User: The target is an iron-sulfur cluster assembly accessory protein from Alphaproteobacteria: MTHDFSLSSGAKKRISEILSEQNKDTAEKSGVRILVDSGGCNGFQYKFSVDTTNTAEDIIIEEDGAIVIIDKISLDLLKGSELQYEDELMGAHFKIKNPNAASSCGCGNSFSLADEE

The starting nanobody, numbered sequentially along its chain: QVQLQESGGGLVQAGGSLRLSCATSTHFSSLFPMAWFRQAPGKEREFVAVLGASDDRTDYANSVKNRFTISRDNAKNTVYLQMNSLKPEDTAVYYCAALDVLNVDGGRPTFTNWGQGTQVTVSS

In silico complex, binder last:
């Protein structure tokens, strides 16, 4: 298995909508970058952005018009995870369901690993 | 990179109408949910209306329901608040705001992009 990261149907739909609007402003193809970064109350945090660049160290996931960009280091921390989208009018946002997370803070955007390997 | 600019405020008689505009810098109004908030003197900022990004769902504070209508014109990158049957208690500074669904710093989305506000004064 080359990677183990999935997109929910809601996430795919919302990403494709965002990218379609972004592509009206530029000729370059864009994707939603997911980064697992150090920080947060539990040592790791997720960050999302729109990015038009990628490198050989990036894995590109393209499904149904949704493009997600994840570097190899971040992807290792996200194995078995699913990107989800909460479609609430006042609280719409992306979130990650990560089975590797041992704990999360009250904010839900940070995690620690269950076991060091 | 997104900028919001409100306009259309002013003085109006009770029972009158006014339309507020919120201009955005690009296609921003079609990317994120857009909302209006207001703040009366000596009170906290309160929710008025919200419009979904691509599905045009709306919701309103109970105090303005059936009197105010939020809408958008994507060709003009503008969100509107049509205010009808205005009352003196609607007097406030009205703010336009965007919910950036990609900004999850702190683990939940927030309205992180605000305009400068436009004053609405309803006289009796």
């Amino acid at each position: 298995m080359t990677h183990d990261f999935s997109l929910s149907s809601g996430a795919k739909k919302r990403i494709s909508e965002i990218l379609s609007e972004q592509n009206k402003d530029t000729a370059e193809k864009s994707g939603v970058r997911i980064l697992v970064d150090s920080g947060g109350c539990n040592g790791f945090q997720y960050k999302f952005s729109v990015d038009t660049t990628n490198t050989a160290e990036d894995i590109i996931i393209e499904e149904d018009g949704a493009i997600v960009i994840i570097d190899k280091i971040s992807l290792d921390l996200l194995k078995g995870s699913e990107l989800q989208y909460e479609d609430e009018l006042m609280g719409a946002h992306f979130k990650i369901k990560n089975p590797n997370a041992a704990s999360s803070c009250g904010c839900g955007n940070s995690f620690s690993l269950a076991d060091e390997e | 990179q997104v900028q919001l600019q409100e306009s259309g405020g002013g003085l109006v008689q009770a029972g009158g109408s006014l339309r507020l505009s919120c201009a955005t810098s690009t296609h921003f109004s079609s990317l994120f949910p857009m909302a209006w908030f207001r703040q009366a003197p000596g009170k906290e900022r309160e929710f008025v209306a919200v419009l979904g990004a691509s599905d045009d769902r709306t919701d309103y504070a109970n105090s303005v329901k059936n009197r105010f209508t939020i809408s958008r014109d994507n060709a003009k990158n503008t969100v509107y608040l049509q205010m009808n049957s205005l009352k003196p208690e609607d007097t406030a500074v009205y703010y336009c705001a965007a919910l950036d669904v990609l900004n999850v710093d702190g683990g939940r989305p927030t309205f992180t992009n605000w305009g400068q506000g436009t004053q609405v004064t309803v006289s009796s």

Reply: Every structure and binding effect here is a computed prediction, not a measurement.

User: What happens with tyrosine in place of the nanobody's Arg57 and glutamate in place of Asp105?

Reply: This mutant is expected to be a weaker binder. Arg57, in CDR2, forms a salt bridge with the target's Asp87 and rests against its Leu89, while Asp105, in CDR3, has no lasting contact. The mutant cannot be placed reliably, plausibly because tyrosine lacks the positive charge. The starting sequence remains the working design.

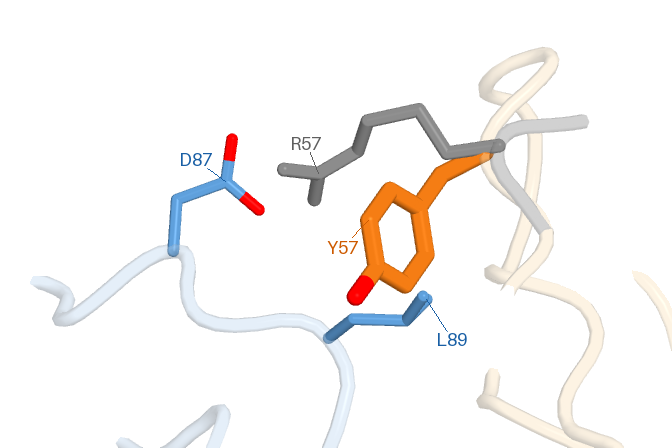
Tyrosine in place of Arg57, overlaid on the earlier pose near the target's Asp87 and Leu89, with the old side chain gray, the new orange and target residues blue. These views use one predicted model apiece and draw its polar contacts as dashes; a bond that most other predictions lack is treated as absent in the text.

User: What about tyrosine in place of Phe32 and valine in place of Asp59?

Reply: The prediction is a weaker binder, with no dependable pose, so neither is kept. Phe32 in CDR1 only grazes the target's Arg14, and Asp59 in CDR2 its Leu89. Such light contacts don't explain the loss.

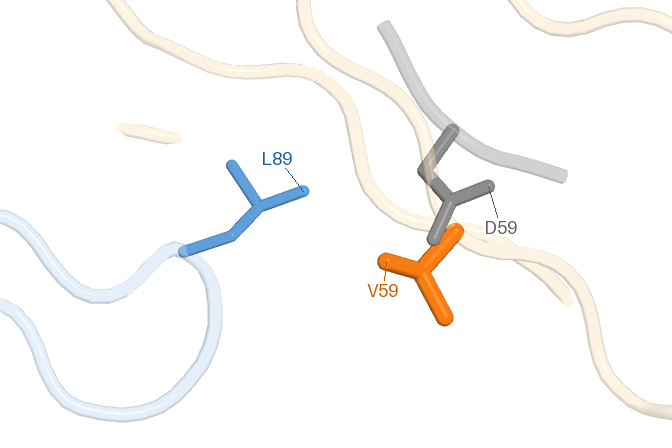
Valine in place of Asp59, with the target's Leu89.

User: And arginine in place of both Leu31 and Leu99?

Reply: This is expected to be a much stronger binder, and it becomes the working design. In CDR3, Leu99 lay against the target's Ala92; arginine hydrogen-bonds to that residue's backbone and lies along Gly91. In CDR1, position 31 keeps the target's Ile18 but gives up Arg14 and Glu21, while the nanobody's Ser29 and Ser30 gain hydrogen bonds to that glutamate. Either replacement could be responsible.

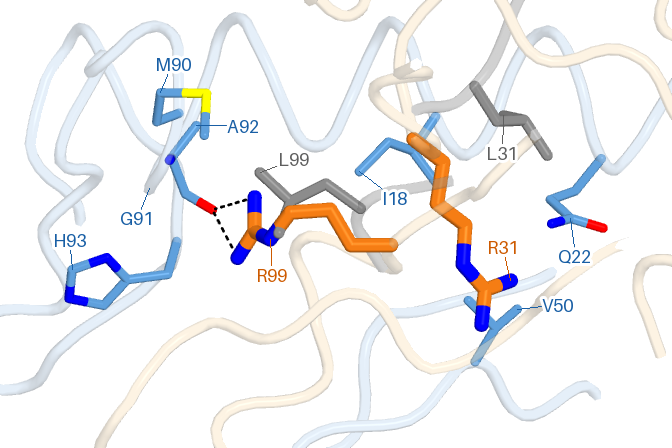
Arginine in place of Leu31 and Leu99, with the target's Ile18, Gly91 and Ala92.

User: How about threonine in place of Ser30 and glutamate in place of Arg99?

Reply: A much weaker binder is expected, with no trustworthy pose, and both are dropped. Ser30 hydrogen-bonds to Arg14, Glu17, Ile18 and Glu21 on the target's helix, a network that threonine's branch might disturb. Glutamate, meanwhile, cannot donate a hydrogen bond to the target's backbone as arginine can.

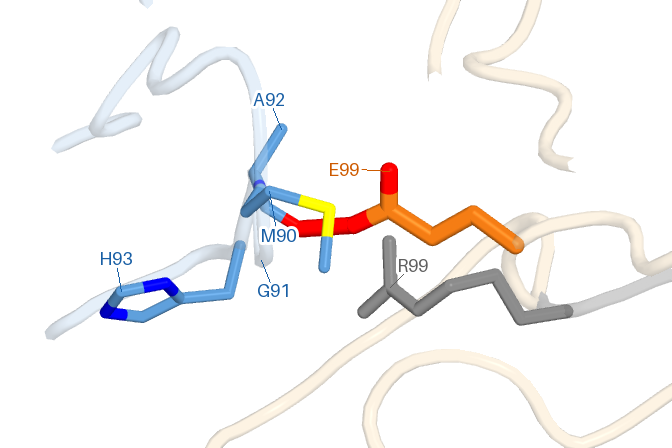
Glutamate in place of Arg99, with the target's Met90 through His93.

User: What of methionine in place of Ser30 and tyrosine in place of Val50?

Reply: Both are discarded, as the mutant is expected to be a far weaker binder. Its pose is uncertain. Methionine lacks serine's hydroxyl for bonding to the helix, and tyrosine may crowd the spot where the nanobody's Val50, in CDR2, meets the target's Leu89 and Met90.

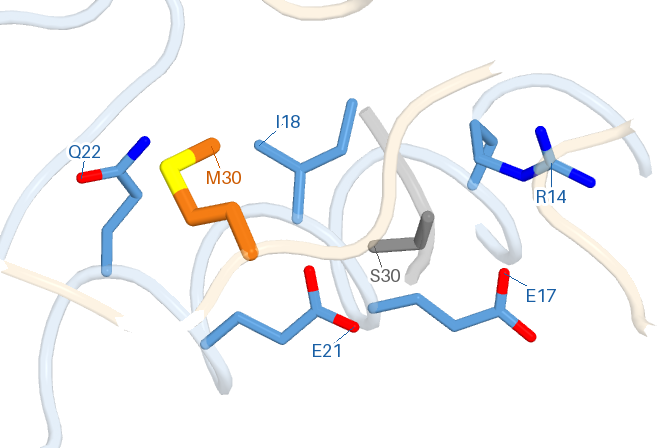
Methionine in place of Ser30, overlaid on the earlier pose by the target's Arg14, Glu17, Ile18 and Glu21.

User: And isoleucine in place of Leu51, with valine in place of Pro109?

Reply: Predicted binding is about the same, so the working design stays. Either side chain at CDR2 position 51 just brushes the target's Leu89. In CDR3, valine keeps proline's contact with the target's Gly91 and loses its His93, apparently at little cost.

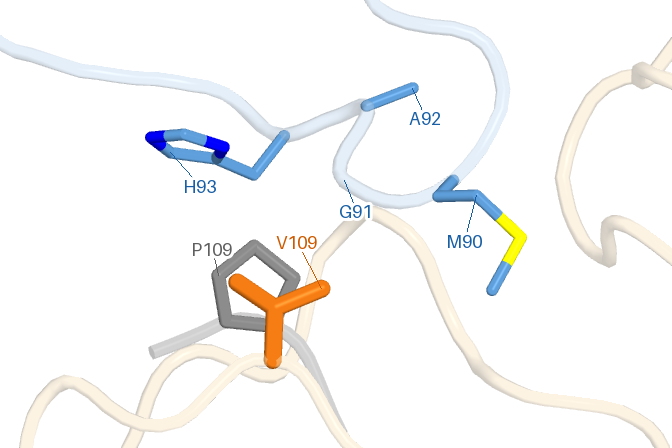
Valine in place of Pro109, with the target's Gly91 and His93.

User: What about proline in place of Arg99 and isoleucine in place of Leu102?

Reply: Expect a much weaker binder, without a reliable pose; neither carries forward. Proline removes arginine's bond to the target's Ala92 and constrains the CDR3 backbone. Leu102 sits against the target's Phe48, Ser49 and Phe94, where isoleucine would offer similar hydrophobic bulk, so proline seems the likelier cause.

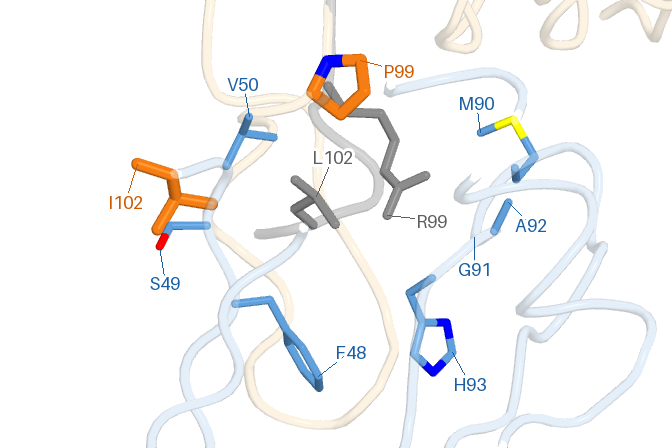
Isoleucine in place of Leu102 and proline in place of Arg99, overlaid on the earlier pose near the target's Phe48 and Ala92.

User: And proline in place of Asp59, with isoleucine in place of Leu102?

Reply: This mutant too is expected to be a far weaker binder and is set aside. No convincing pose emerges. Asp59 hardly reaches the target's Leu89, so proline may act by distorting the nanobody's own strand, though isoleucine could contribute.

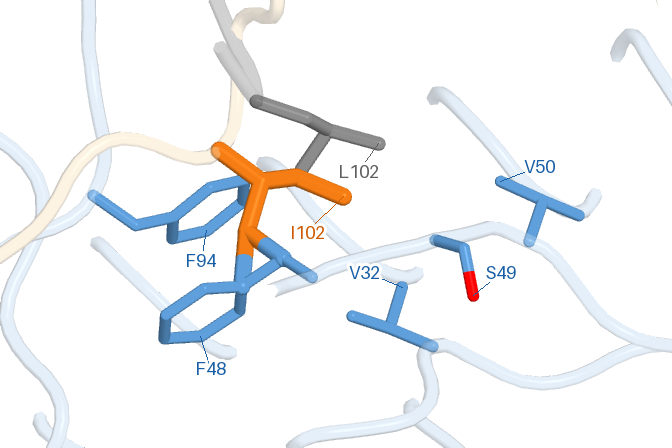
Isoleucine in place of Leu102, with the target's Phe48, Ser49 and Phe94.

User: How about phenylalanine in place of Val101 and leucine in place of Phe111?

Reply: The expectation is a much weaker binder with no settled pose, and both CDR3 replacements are rejected. Val101 nestles among the target's Tyr85, Ala92 and Phe94, where a ring may not fit. Phe111 only skims the target's Met90, but might support its own loop.

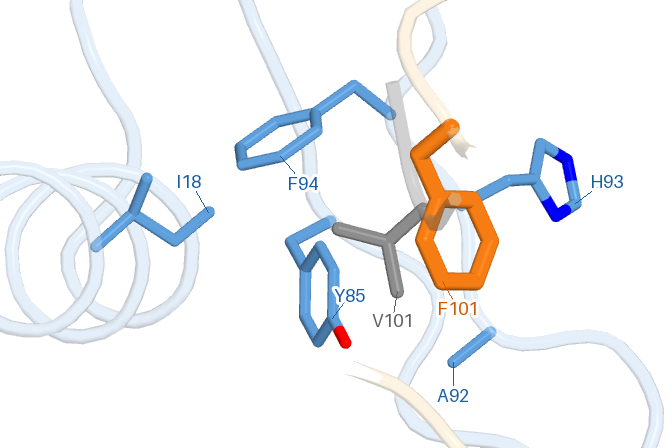
Phenylalanine in place of Val101, overlaid on the earlier pose among the target's Tyr85, Ala92 and Phe94.

User: What of leucine in place of Val50 and glutamate in place of Gly52?

Reply: Neither is kept: a far weaker binder is predicted, and its placement is unclear. Both enlarge CDR2 beside the target's Leu89, which valine presses against and glycine scarcely reaches. Crowding, or a charge beside that hydrophobic residue, could be the reason.

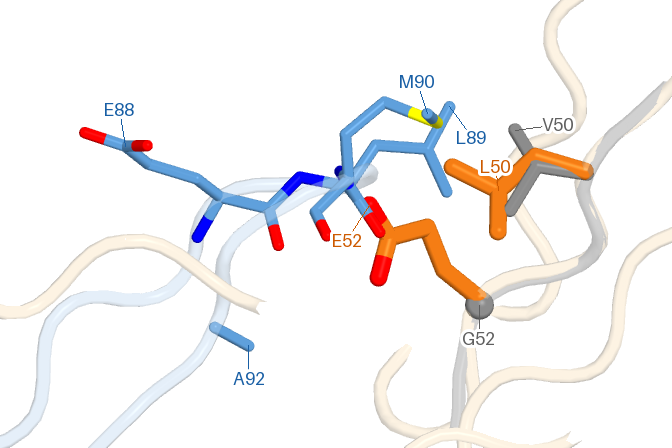
Leucine in place of Val50 and glutamate in place of Gly52, overlaid on the earlier pose by the target's Leu89 and Met90.

User: And alanine in place of Ser30, with histidine in place of Phe111?

Reply: This is expected to be a much weaker binder, so the working design stands. Alanine touches the target's Glu17 and Ile18 but retains only the backbone bond to Glu21 from serine's network. Histidine loses the faint contact with the target's Met90, and Pro109 leaves its His93. The missing hydrogen bonds are a plausible cause.

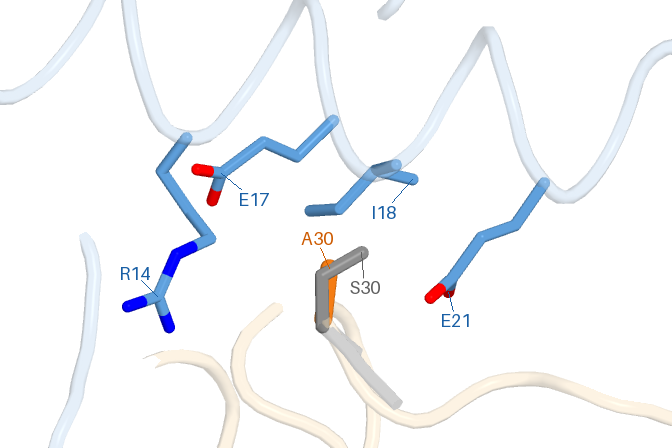
Alanine in place of Ser30, with the target's Arg14, Glu17, Ile18 and Glu21.

User: What about leucine in place of Val50 and valine in place of Arg99?

Reply: A far weaker binder is again expected, with no credible pose, and both are dropped. Valine's side chain cannot hydrogen-bond to the target's Ala92, and leucine may be too large against its Leu89 and Met90.

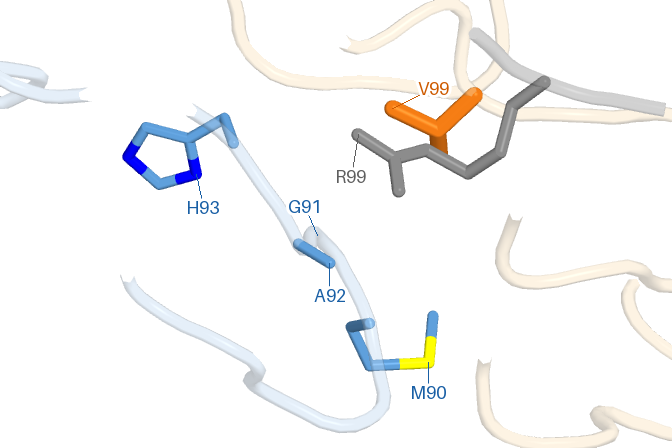
Valine in place of Arg99, with the target's Met90 through His93.

User: How about isoleucine in place of Phe28 and phenylalanine in place of Ser29?

Reply: The mutant is expected to be a stronger binder and becomes the working design. Phe28 had no stable contact, whereas isoleucine lies against the target's Glu21 and Gln22. Position 29 now bonds to that glutamate through its backbone. The nanobody's His27 and Val104 gain hydrogen bonds to the target's Glu21 and Asn109 respectively, though Pro109 loses the target's His93. CDR1 may sit better on the helix, but the two replacements cannot be separated.

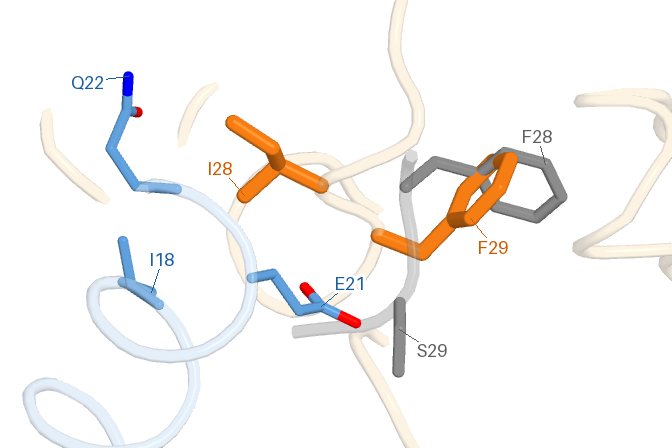
Isoleucine in place of Phe28 and phenylalanine in place of Ser29, with the target's Ile18, Glu21 and Gln22.

User: And isoleucine in place of Leu102, with glutamate in place of Asp105?

Reply: An equally strong binder is expected, so neither is adopted. Isoleucine keeps leucine's partners and adds the target's Ile18, Val32 and Val50, while glutamate loses marginal contacts with its Gln45 and Asn109. The nanobody's Ser30 and Ser54 lose hydrogen bonds to the helix, perhaps offsetting the extra packing. This tolerance suggests that the accompanying replacements drove the earlier losses involving these two.

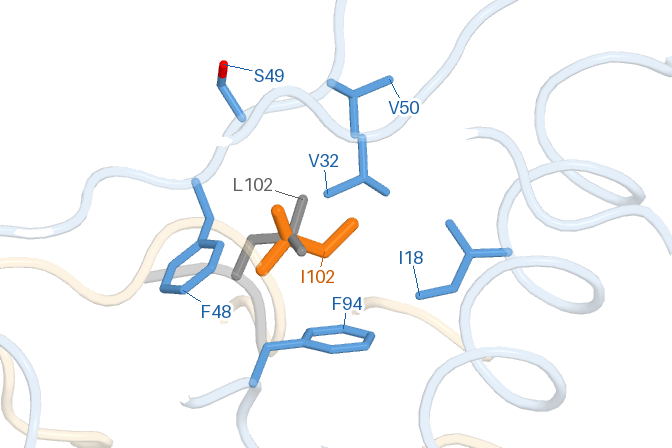
Isoleucine in place of Leu102, with the target's Ile18, Val32, Phe48, Val50 and Phe94.

User: What of glutamate in place of Ser30 and isoleucine in place of Pro33?

Reply: A stronger binder is predicted, making this the working design. Glu30 keeps the backbone bonds to the target's Arg14 and Glu21 and adds a salt bridge to Arg14, despite the like charge of its nearby Glu17. Ile33 reaches the target's Met90, where proline had no steady partner. Thr26 and His27 engage the target's Asp25, while Ile28 loses its helix contacts. Position 30 thus accepts a larger side chain, perhaps when it can replace serine's polar interactions, though Ile33 could account for the gain.

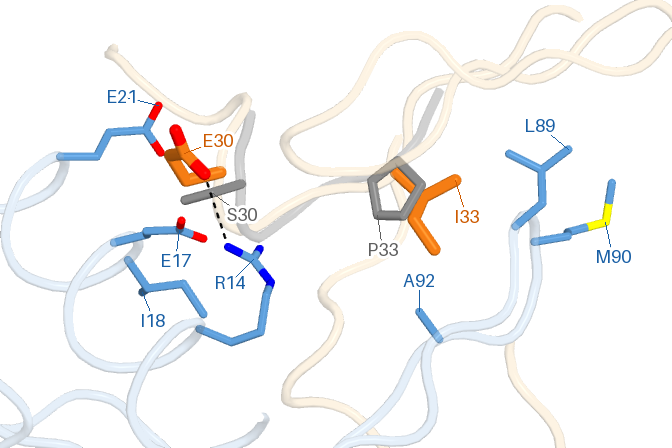
Glutamate in place of Ser30 and isoleucine in place of Pro33, with the target's Arg14, Glu17 and Met90.

User: And leucine in place of Val101, with alanine in place of Gly107?

Reply: This is expected to be a weaker binder, and neither is kept. Leucine holds the target's Ala92 but loses its Tyr85, while alanine gains a contact with the target's Cys107. Arg99, Leu102 and Val104 lose the target's Gly91, Ser49 and His93 respectively, suggesting that CDR3 is nudged out of place.

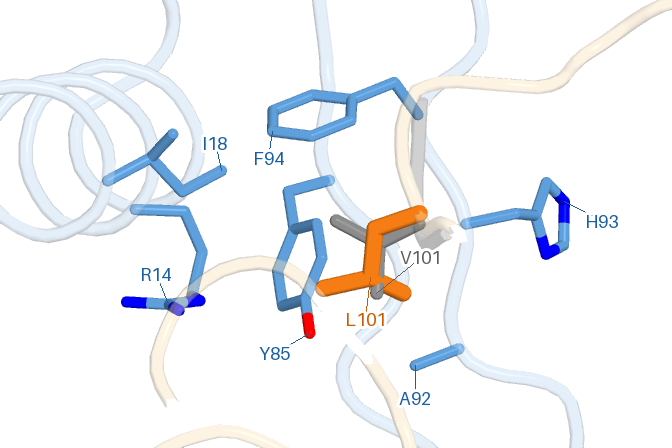
Leucine in place of Val101, with the target's Tyr85, Ala92 and Phe94.

User: Which design is best overall, and what does this target want?

Reply: The working design, carrying Ile28, Phe29, Glu30, Arg31, Ile33 and Arg99, has a confidently modelled interface and is expected to be a much stronger binder than the start: QVQLQESGGGLVQAGGSLRLSCATSTHIFERFIMAWFRQAPGKEREFVAVLGASDDRTDYANSVKNRFTISRDNAKNTVYLQMNSLKPEDTAVYYCAARDVLNVDGGRPTFTNWGQGTQVTVSS

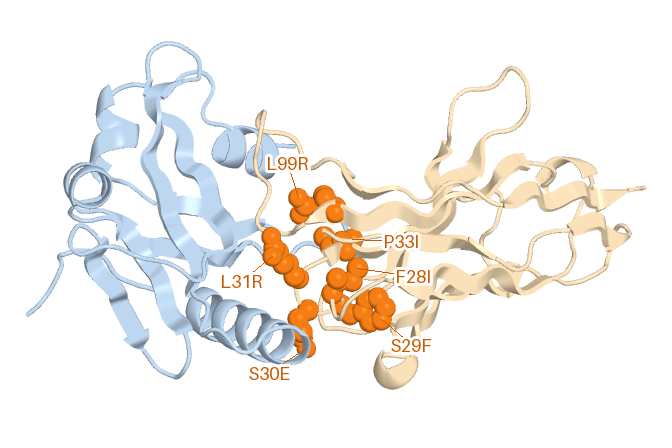
The final complex, with the target pale blue, the nanobody pale orange and side chains that differ from the start as orange spheres.

The predictions favor polar contacts from CDR1 to the target's helical stretch between Arg14 and Asp25, with glutamate or serine at position 30, Arg31 against the target's Ile18, and His27 bonding to its Asp25.

Around the target's Leu89 and Met90, they favor the nanobody's hydrophobic Ile33, Phe47, Val50 and Phe111, flanked by Arg57 pairing with the target's Asp87. In CDR3, they favor Arg99 bonding to the backbone of the target's Met90 and Ala92, compact Val101 beside its Tyr85, and leucine or isoleucine at 102 against its Phe48 and Phe94.

They disfavor mutants that enlarge the nanobody's Val50 or Val101, replace Arg57, Arg99 or Asp59, or put alanine, threonine or methionine at 30. Every replacement came in a pair, so these single-position preferences remain inferences.